# Nanobody design against a Pseudomonadota FAD-binding oxidoreductase

Target sequence: MMMRILLAIGLAGFFVPSNANSLQKLAPFSTDGCSLFPNGTPEKPNLWLHCCKAHDLDYWQGGTRAQRLLSDLKLQQCVADTGQAEIAILMFNGVRVGGSPALPTPFRWGYGWPFSKKYGELTAIERYQIKQLFPAKYLVQ

Starting nanobody sequence: QVQLVESGGGLVQAGGSLRLSCAASGFNILFYIMYWYRQAPGKEREWVAAINSVGGTTEYADSVKGRFTISRDNAKNTVYLQMNSLKPEDTAVYYCYVKRSGEYWGQGTQVTVSA

In silico complex, binder last:
Amino acid sequence: MMMRILLAIGLAGFFVPSNANSLQKLAPFSTDGCSLFPNGTPEKPNLWLHCCKAHDLDYWQGGTRAQRLLSDLKLQQCVADTGQAEIAILMFNGVRVGGSPALPTPFRWGYGWPFSKKYGELTAIERYQIKQLFPAKYLVQ
Amino acid sequence: QVQLVESGGGLVQAGGSLRLSCAASGFNILFYIMYWYRQAPGKEREWVAAINSVGGTTEYADSVKGRFTISRDNAKNTVYLQMNSLKPEDTAVYYCYVKRSGEYWGQGTQVTVSA
Repeated sequence: MMMRILLAIGLAGFFVPSNANSLQKLAPFSTDGCSLFPNGTPEKPNLWLHCCKAHDLDYWQGGTRAQRLLSDLKLQQCVADTGQAEIAILMFNGVRVGGSPALPTPFRWGYGWPFSKKYGELTAIERYQIKQLFPAKYLVQ
Repeated sequence: QVQLVESGGGLVQAGGSLRLSCAASGFNILFYIMYWYRQAPGKEREWVAAINSVGGTTEYADSVKGRFTISRDNAKNTVYLQMNSLKPEDTAVYYCYVKRSGEYWGQGTQVTVSA
């Protein structure tokens, strides 16, 4: 973070936030399923769509580099559980390369935030926004 | 083979607490969003809570926010639902659930909250 701006909070409670601390705003969740990849086989065209939607939920929120790895491993396991182990490996490798927050894509790690947000532990304010905007409809079966 | 086994249900007076457990086998819960649902007599099954392993993110139905807490112990492959400040309307069979290539439900555990 911040470097410039002012202002600190101490034990005496004095502080000012100027706003140089711009609050990054989380966009509402959206998902197109598997970005730049089929959602299933020709015979079962949505076979692993649910894997991609769960992966997008993690990517929307962002976080640390380790959290992205866990999300990508979850994608691999989910796709493998449909019986598609080789496709699961391909998809894992694809998102390891294509999902970097350094790439300005709509499916990058942390895509719910402005592009300037990179890896890092989510702050309390960011976690609050996630809870306020959490797309419960993607959890209900 | 995938199994989900709930336990910890019972009879409790309003205002009381219960802790439900869901022991999973045949898959690693680390890789999945895990859910609690419930079904009251004569009603449709409804979502209660969910927990994602990434970031430890949890979500709750509005009717239980602030009273229920979902948690997980990955080493024991187990999900928990701590239910506090219970009300008679929380009376239901509580189900653990995961979606993998298909939908997997536990057999459920009965929770009964008396006035």

## The site

The target, an FAD-binding oxidoreductase from Pseudomonadota, presents a largely helical site. In the starting model, the nanobody's CDR1 lies along target Leu70, Leu73, Lys74, Gln77 and Asp81. CDR2 reaches from target Asp58 and Gln61 to Lys131 and Phe134, while CDR3 meets target His50, Asp81 and Gln141.

All structures and outcomes here are computational predictions, and none comes from an assay. Each trial alters the nanobody, starting from the best design so far. Residues are numbered sequentially along each chain, without an antibody numbering scheme.

## CDR2 and nearby aromatic residues

Trial 1 makes p.Gly55Arg in CDR2, and the variant's predicted grip on the target is far looser than before. Gly55 only grazes target Gln67, and with arginine the model finds no reliable binding arrangement. The loop may need glycine's backbone freedom or lack room for a side chain.

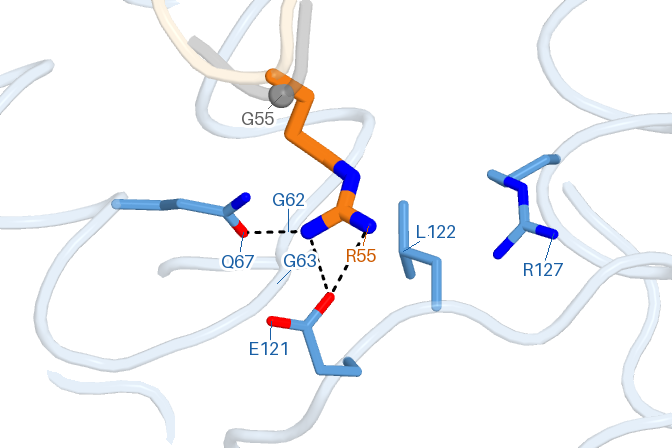
Close-up of p.Gly55Arg near target Gln67, Glu121 and Arg127, with the old residue in gray, the new side chain in orange and target residues in blue. Each close-up shows one of several predicted models, with close polar atoms joined by dashes; the text goes by what most predictions agree on, which may be fewer bonds.

Trial 2 combines p.Tyr35Phe in CDR1 with p.Asn52Arg and p.Val54Leu in CDR2. Next to the best design so far, the variant is predicted to bind much worse. Originally, Tyr35 rests on target Leu139, Asn52 hydrogen-bonds to target Asp58 and Lys74, and Val54 nestles among target Asp58, Gln67, Leu70, Ser71 and Lys74. The variant cannot be placed with confidence. Larger residues at 52 and 54 could crowd this area, but no single change can be blamed.

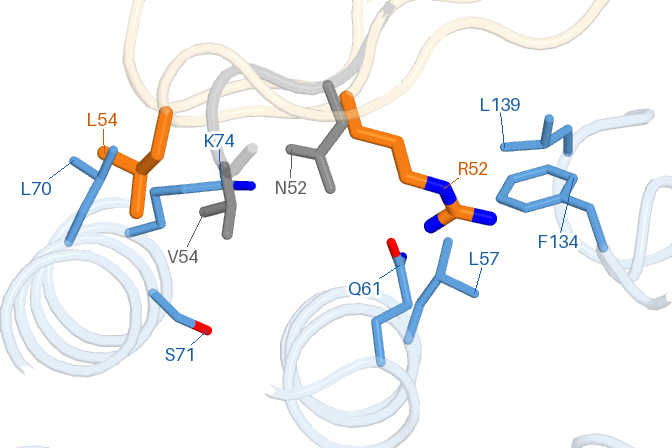
Close-up of p.Val54Leu and p.Asn52Arg, overlaid on the earlier design's pose, with target Leu57, Gln61, Leu70, Ser71 and Lys74.

In trial 3, with p.Ser53Glu applied in CDR2, binding is predicted to fall sharply. Ser53 makes only slight contact with target Leu70 and Lys74, and the variant has no dependable pose. Although a nearby lysine might seem to invite an acid, glutamate may be too long here or costly to bury beside the leucine.

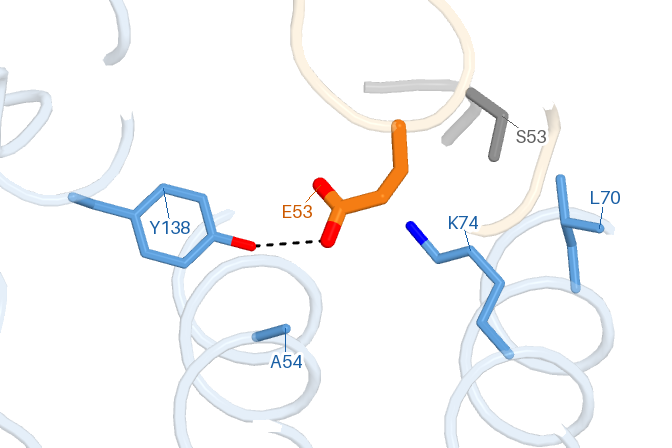
Close-up of p.Ser53Glu with target Ala54, Leu70, Lys74 and Tyr138.

Trial 4 makes p.Phe31Gln in CDR1, which is predicted to reduce affinity greatly. Phe31 lies against target Leu73, Lys74 and Gln77, whereas the glutamine variant docks with no certainty. A flat ring can cover the hydrocarbon portions of such side chains, which a flexible amide probably does poorly.

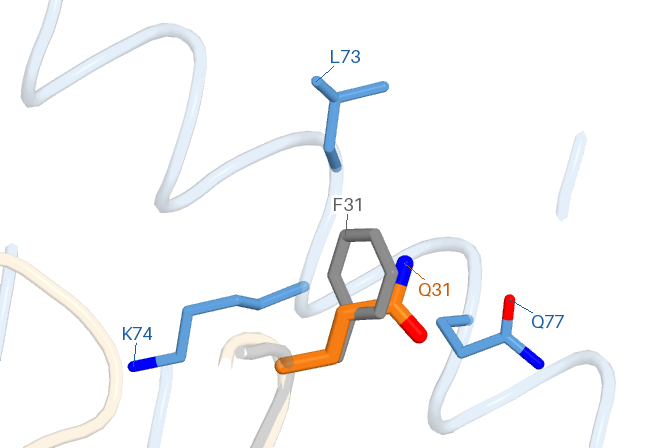
Close-up of p.Phe31Gln, overlaid on the earlier design's pose, with target Leu73, Lys74 and Gln77.

In trial 5, p.Val54Met markedly weakens the modelled association relative to the best design so far. Valine's snug seat between target Asp58, Gln67, Leu70, Ser71 and Lys74 gives way to an uncertain pose. Methionine is also hydrophobic, so the likely problem is shape: this recess seems to suit a short, branched side chain.

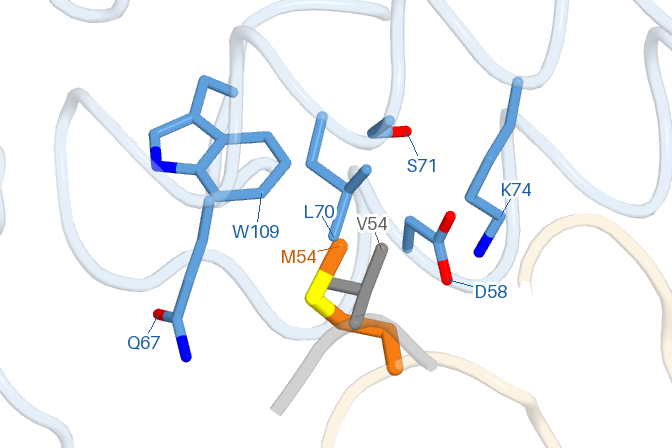
Close-up of p.Val54Met with target Asp58, Gln67, Leu70, Ser71, Lys74 and Trp109.

## Contacts across the three loops

Trial 6 brings together p.Leu30Ser, p.Thr57Phe and p.Lys99Gly, one in each CDR, and the predicted grip is far looser. Beforehand, Leu30 leans on target Leu70, Thr57 hydrogen-bonds to target Gln61 and touches Phe134, and Lys99 lies against target His50. No trustworthy complex emerges afterward. Shortening residues 30 and 99 removes contact surface while residue 57 gains bulk, and these effects cannot be separated.

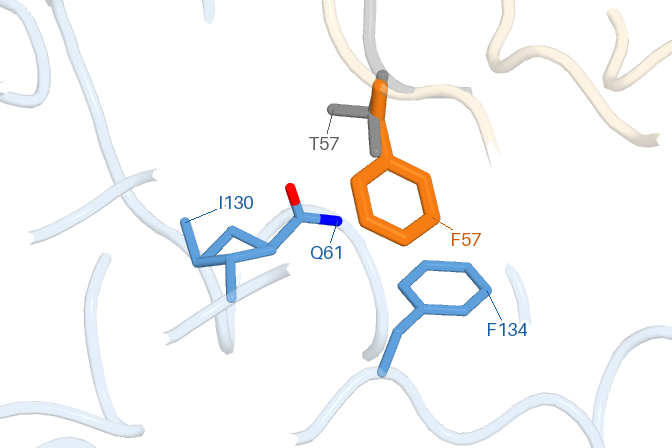
Close-up of p.Thr57Phe, overlaid on the earlier design's pose, with target Gln61, Ile130 and Phe134.

Trial 7 combines p.Tyr32Asn, p.Asn52Thr and p.Lys99Leu, and the variant is expected to bind much worse than the best design so far. Tyr32 normally touches target Gln77 and hydrogen-bonds to Asp81, Asn52 links target Asp58 and Lys74, and Lys99 meets target His50. The variant's position is unresolved. The shorter residues at 32 and 52 may fail to reach those polar partners, though neither is tested alone.

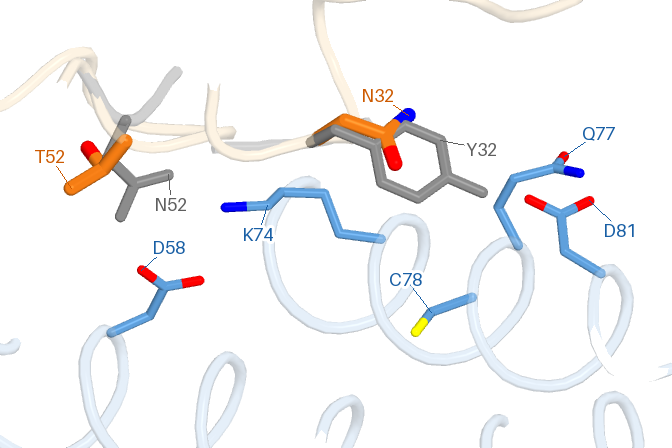
Close-up of p.Asn52Thr and p.Tyr32Asn, overlaid on the earlier design's pose, with target Asp58, Lys74, Gln77 and Asp81.

## Position 57 and the CDR1 edge

In trial 8, with p.Thr57Gln applied in CDR2, predicted binding is enhanced. Glutamine keeps the hydrogen bond to target Gln61 but gives up threonine's contact with target Phe134. Its longer reach may allow a more comfortable bond, although the contacts alone do not explain the gain. The change is carried forward.

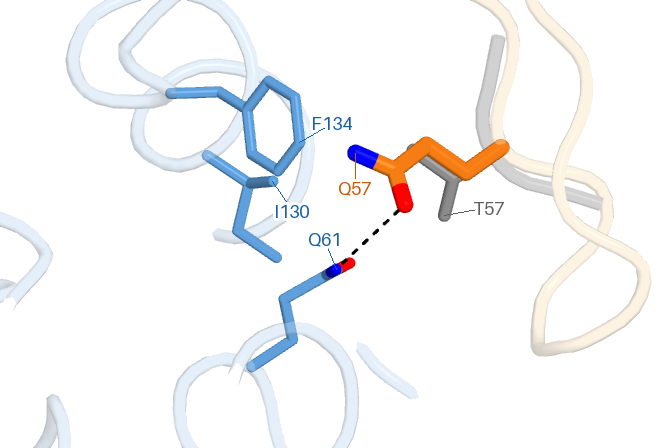
Close-up of p.Thr57Gln with target Gln61, Ile130 and Phe134.

Trial 9 makes p.Leu30Arg in CDR1, which is predicted to reduce affinity steeply. Leu30 has a hydrophobic contact with target Leu70, and the arginine variant yields no convincing complex. A positive charge is plausibly unwelcome beside that leucine and near target Lys74.

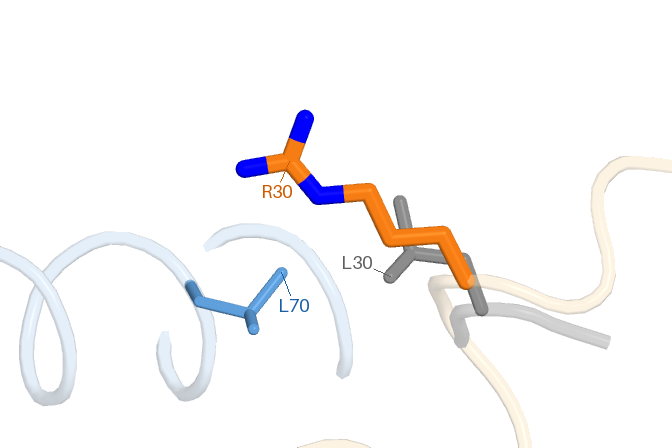
Close-up of p.Leu30Arg with target Leu70.

In trial 10, p.Gln57Tyr greatly weakens the computed association. The hydrogen bond to target Gln61 disappears. Tyrosine instead lies against target Ile130 and Phe134 and hydrogen-bonds to the backbone of Lys131, while the nanobody's Tyr37 gains a bond to the backbone of target Val140. Losing Gln61 as a partner may outweigh these additions, and new contacts evidently do not guarantee a better design.

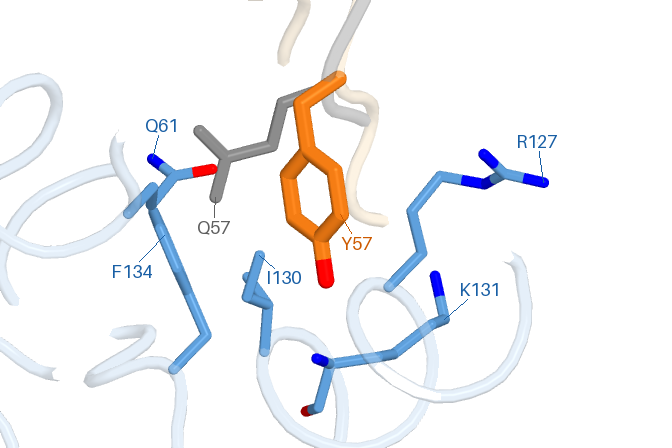
Close-up of p.Gln57Tyr with target Gln61, Arg127, Ile130, Lys131 and Phe134.

Trial 11 makes p.Phe31Tyr, and the predicted grip is about as tight as before. Tyrosine retains the contacts with target Leu73, Lys74 and Gln77 and also reaches Leu70. The ring appears to be what matters, with the hydroxyl tolerated but adding little. The design keeps Phe31.

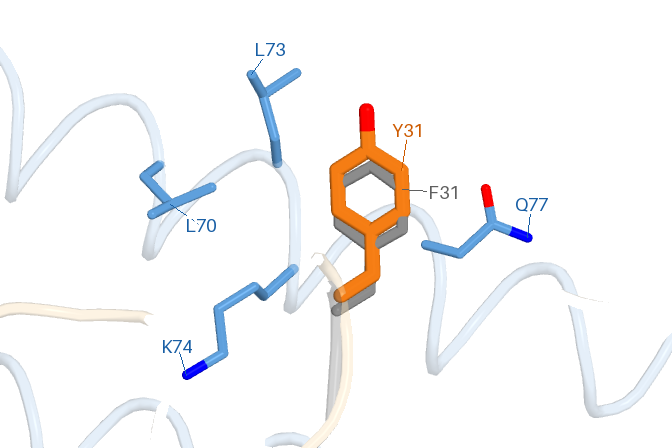
Close-up of p.Phe31Tyr with target Leu70, Leu73, Lys74 and Gln77.

## Around target Leu139 and His50

Trial 12 combines p.Ala50Tyr and p.Gly55Ala in CDR2 with p.Ser101Asn in CDR3, and the variant is predicted to bind far worse than the best design so far. The nanobody's Ala50 sits against target Leu139, Gly55 skims target Gln67, and Ser101 brushes target Asp81 and Thr82. With all three enlarged, the model settles on no reliable pose. Crowding by tyrosine and the loss of glycine are both plausible causes.

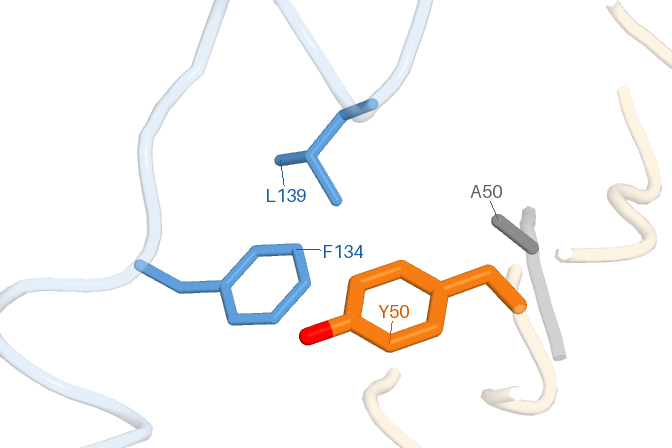
Close-up of p.Ala50Tyr with target Phe134 and Leu139.

In trial 13, with p.Lys99Glu applied in CDR3, binding is predicted to improve. Glutamate lies against target His50 as lysine does, and an acid may be a better neighbor for a histidine that can carry positive charge. Contacts also shift elsewhere. The nanobody's Tyr37 meets target Val140, and its Trp47 and Ala50 meet target Phe134. Meanwhile Leu30 loses its hold on target Leu70, Phe31 leaves target Leu73, and Tyr35 loses a hydrogen bond to the backbone of target Leu139. The gain may therefore come partly from reseating the whole nanobody. Glu99 is carried forward alongside Gln57.

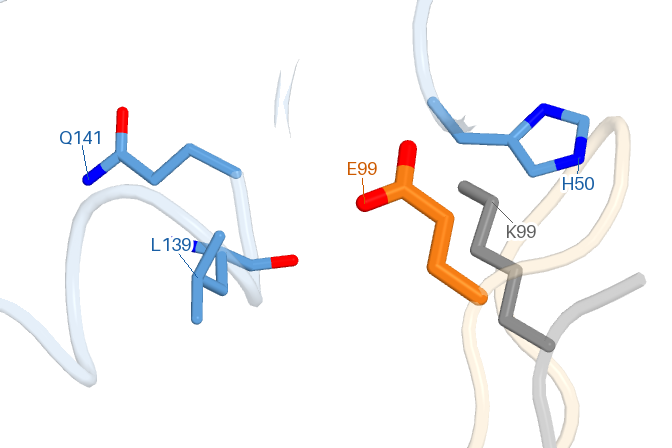
Close-up of p.Lys99Glu with target His50, Leu139 and Gln141.

## CDR1 and the patch around target Gln61

Trial 14 combines p.Leu30Arg, p.Gln57Lys and p.Glu103Ser, which together are predicted to reduce affinity drastically. In the best design so far, Leu30 only grazes target Lys74, Gln57 hydrogen-bonds to target Gln61, and Glu103 in CDR3 brushes target Val140 and Gln141. The variant has no credible pose. Arg30 alone is very unfavorable in trial 9 and could account for this, so little can be concluded about the other two changes.

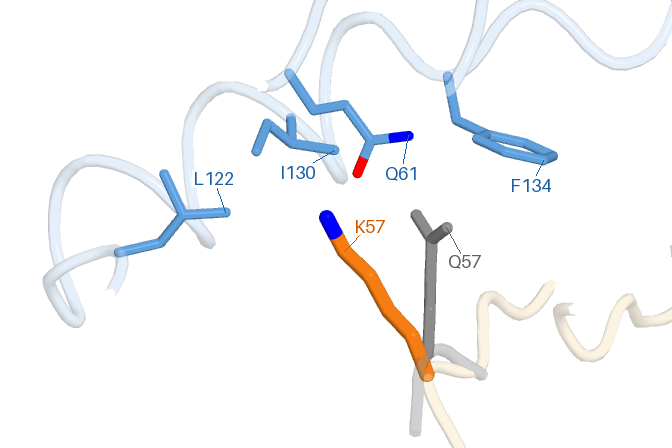
Close-up of p.Gln57Lys, overlaid on the earlier design's pose, with target Gln61, Leu122, Ile130 and Phe134.

In trial 15, p.Phe31Thr severely weakens the predicted association. Phe31 here covers target Lys74 and Gln77, and the threonine variant cannot be docked reliably. Taken with the glutamine and tyrosine results, this suggests that the position needs a broad aromatic face.

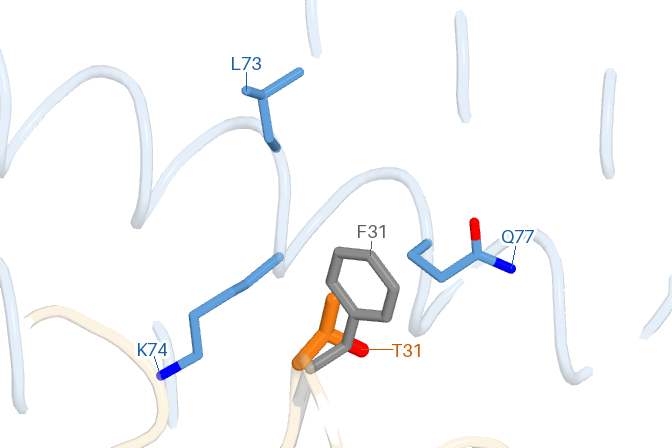
Close-up of p.Phe31Thr, overlaid on the earlier design's pose, with target Leu73, Lys74 and Gln77.

Trial 16 makes p.Gln57Phe, p.Thr58Ser and p.Glu59Tyr in CDR2, and the predicted grip is tighter than before. Phe57 trades the hydrogen bond to target Gln61 for close contact with target Gln61, Leu122, Arg127, Ile130 and Lys131. Tyr59 now supplies a hydrogen bond to Gln61 and stays against target Phe134, giving up glutamate's salt bridge to Lys131. Ser58 loses the backbone hydrogen bond to Lys131 and hardly contacts it. Elsewhere, Ile33 meets target Ala54, and Tyr35 regains its bond to the backbone of target Leu139 and touches Val140. The nanobody's Ala50 and Tyr97 lose contact with target Phe134 and Val140, respectively.

A ring at 57 may work here, unlike in trials 6 and 10, because Tyr59 takes over the bond to Gln61. No variant isolates that effect, and all three changes are kept.

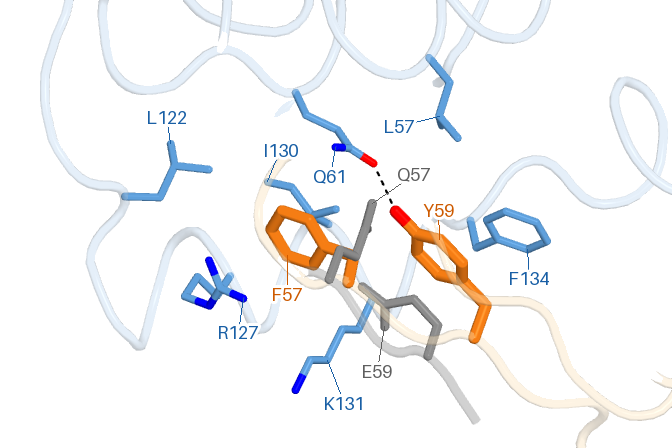
Close-up of p.Gln57Phe and p.Glu59Tyr with target Gln61, Leu122, Arg127, Ile130, Lys131 and Phe134.

## The whole interface

The best design overall comes from trial 16 and differs from the start by p.Thr57Phe, p.Thr58Ser, p.Glu59Tyr and p.Lys99Glu. It is predicted to bind far better than the starting nanobody, and its interface is modelled with confidence.

Final nanobody sequence: QVQLVESGGGLVQAGGSLRLSCAASGFNILFYIMYWYRQAPGKEREWVAAINSVGGFSYYADSVKGRFTISRDNAKNTVYLQMNSLKPEDTAVYYCYVERSGEYWGQGTQVTVSA

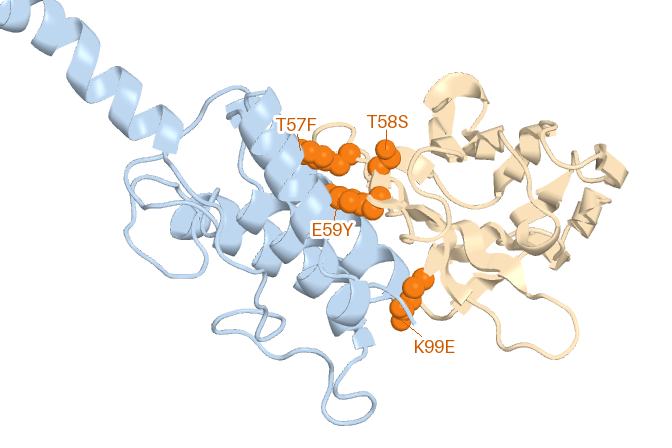
The final complex, with the target in pale blue, the nanobody in pale orange and the side chains that differ from the start as orange spheres.

## What the target wants from a binder

The predictions favor an aromatic ring at nanobody position 31, against target Lys74 and Gln77, and a compact CDR2 built on Asn52, Ser53, Val54 and Gly55. Asn52 bonds to target Asp58 and Lys74, Val54 fills the recess beside target Leu70, and the Gly55 backbone bonds to target Arg127 in the final model. A hydrogen-bond partner for target Gln61 also appears valuable, either Gln57 or Tyr59, the latter paired with Phe57 against target Leu122 and Ile130. Glutamate is favored over lysine at 99, beside target His50.

Other final contacts are sensible to preserve, though none is tested singly. Tyr32 and Arg100 engage target Asp81, while Tyr35, Tyr37, Trp47 and Tyr97 line the target's stretch from Phe134 to Gln141.

The predictions argue against arginine at 30, nonaromatic polar residues at 31, longer side chains at 53 to 55, and tyrosine at 57 as a lone change.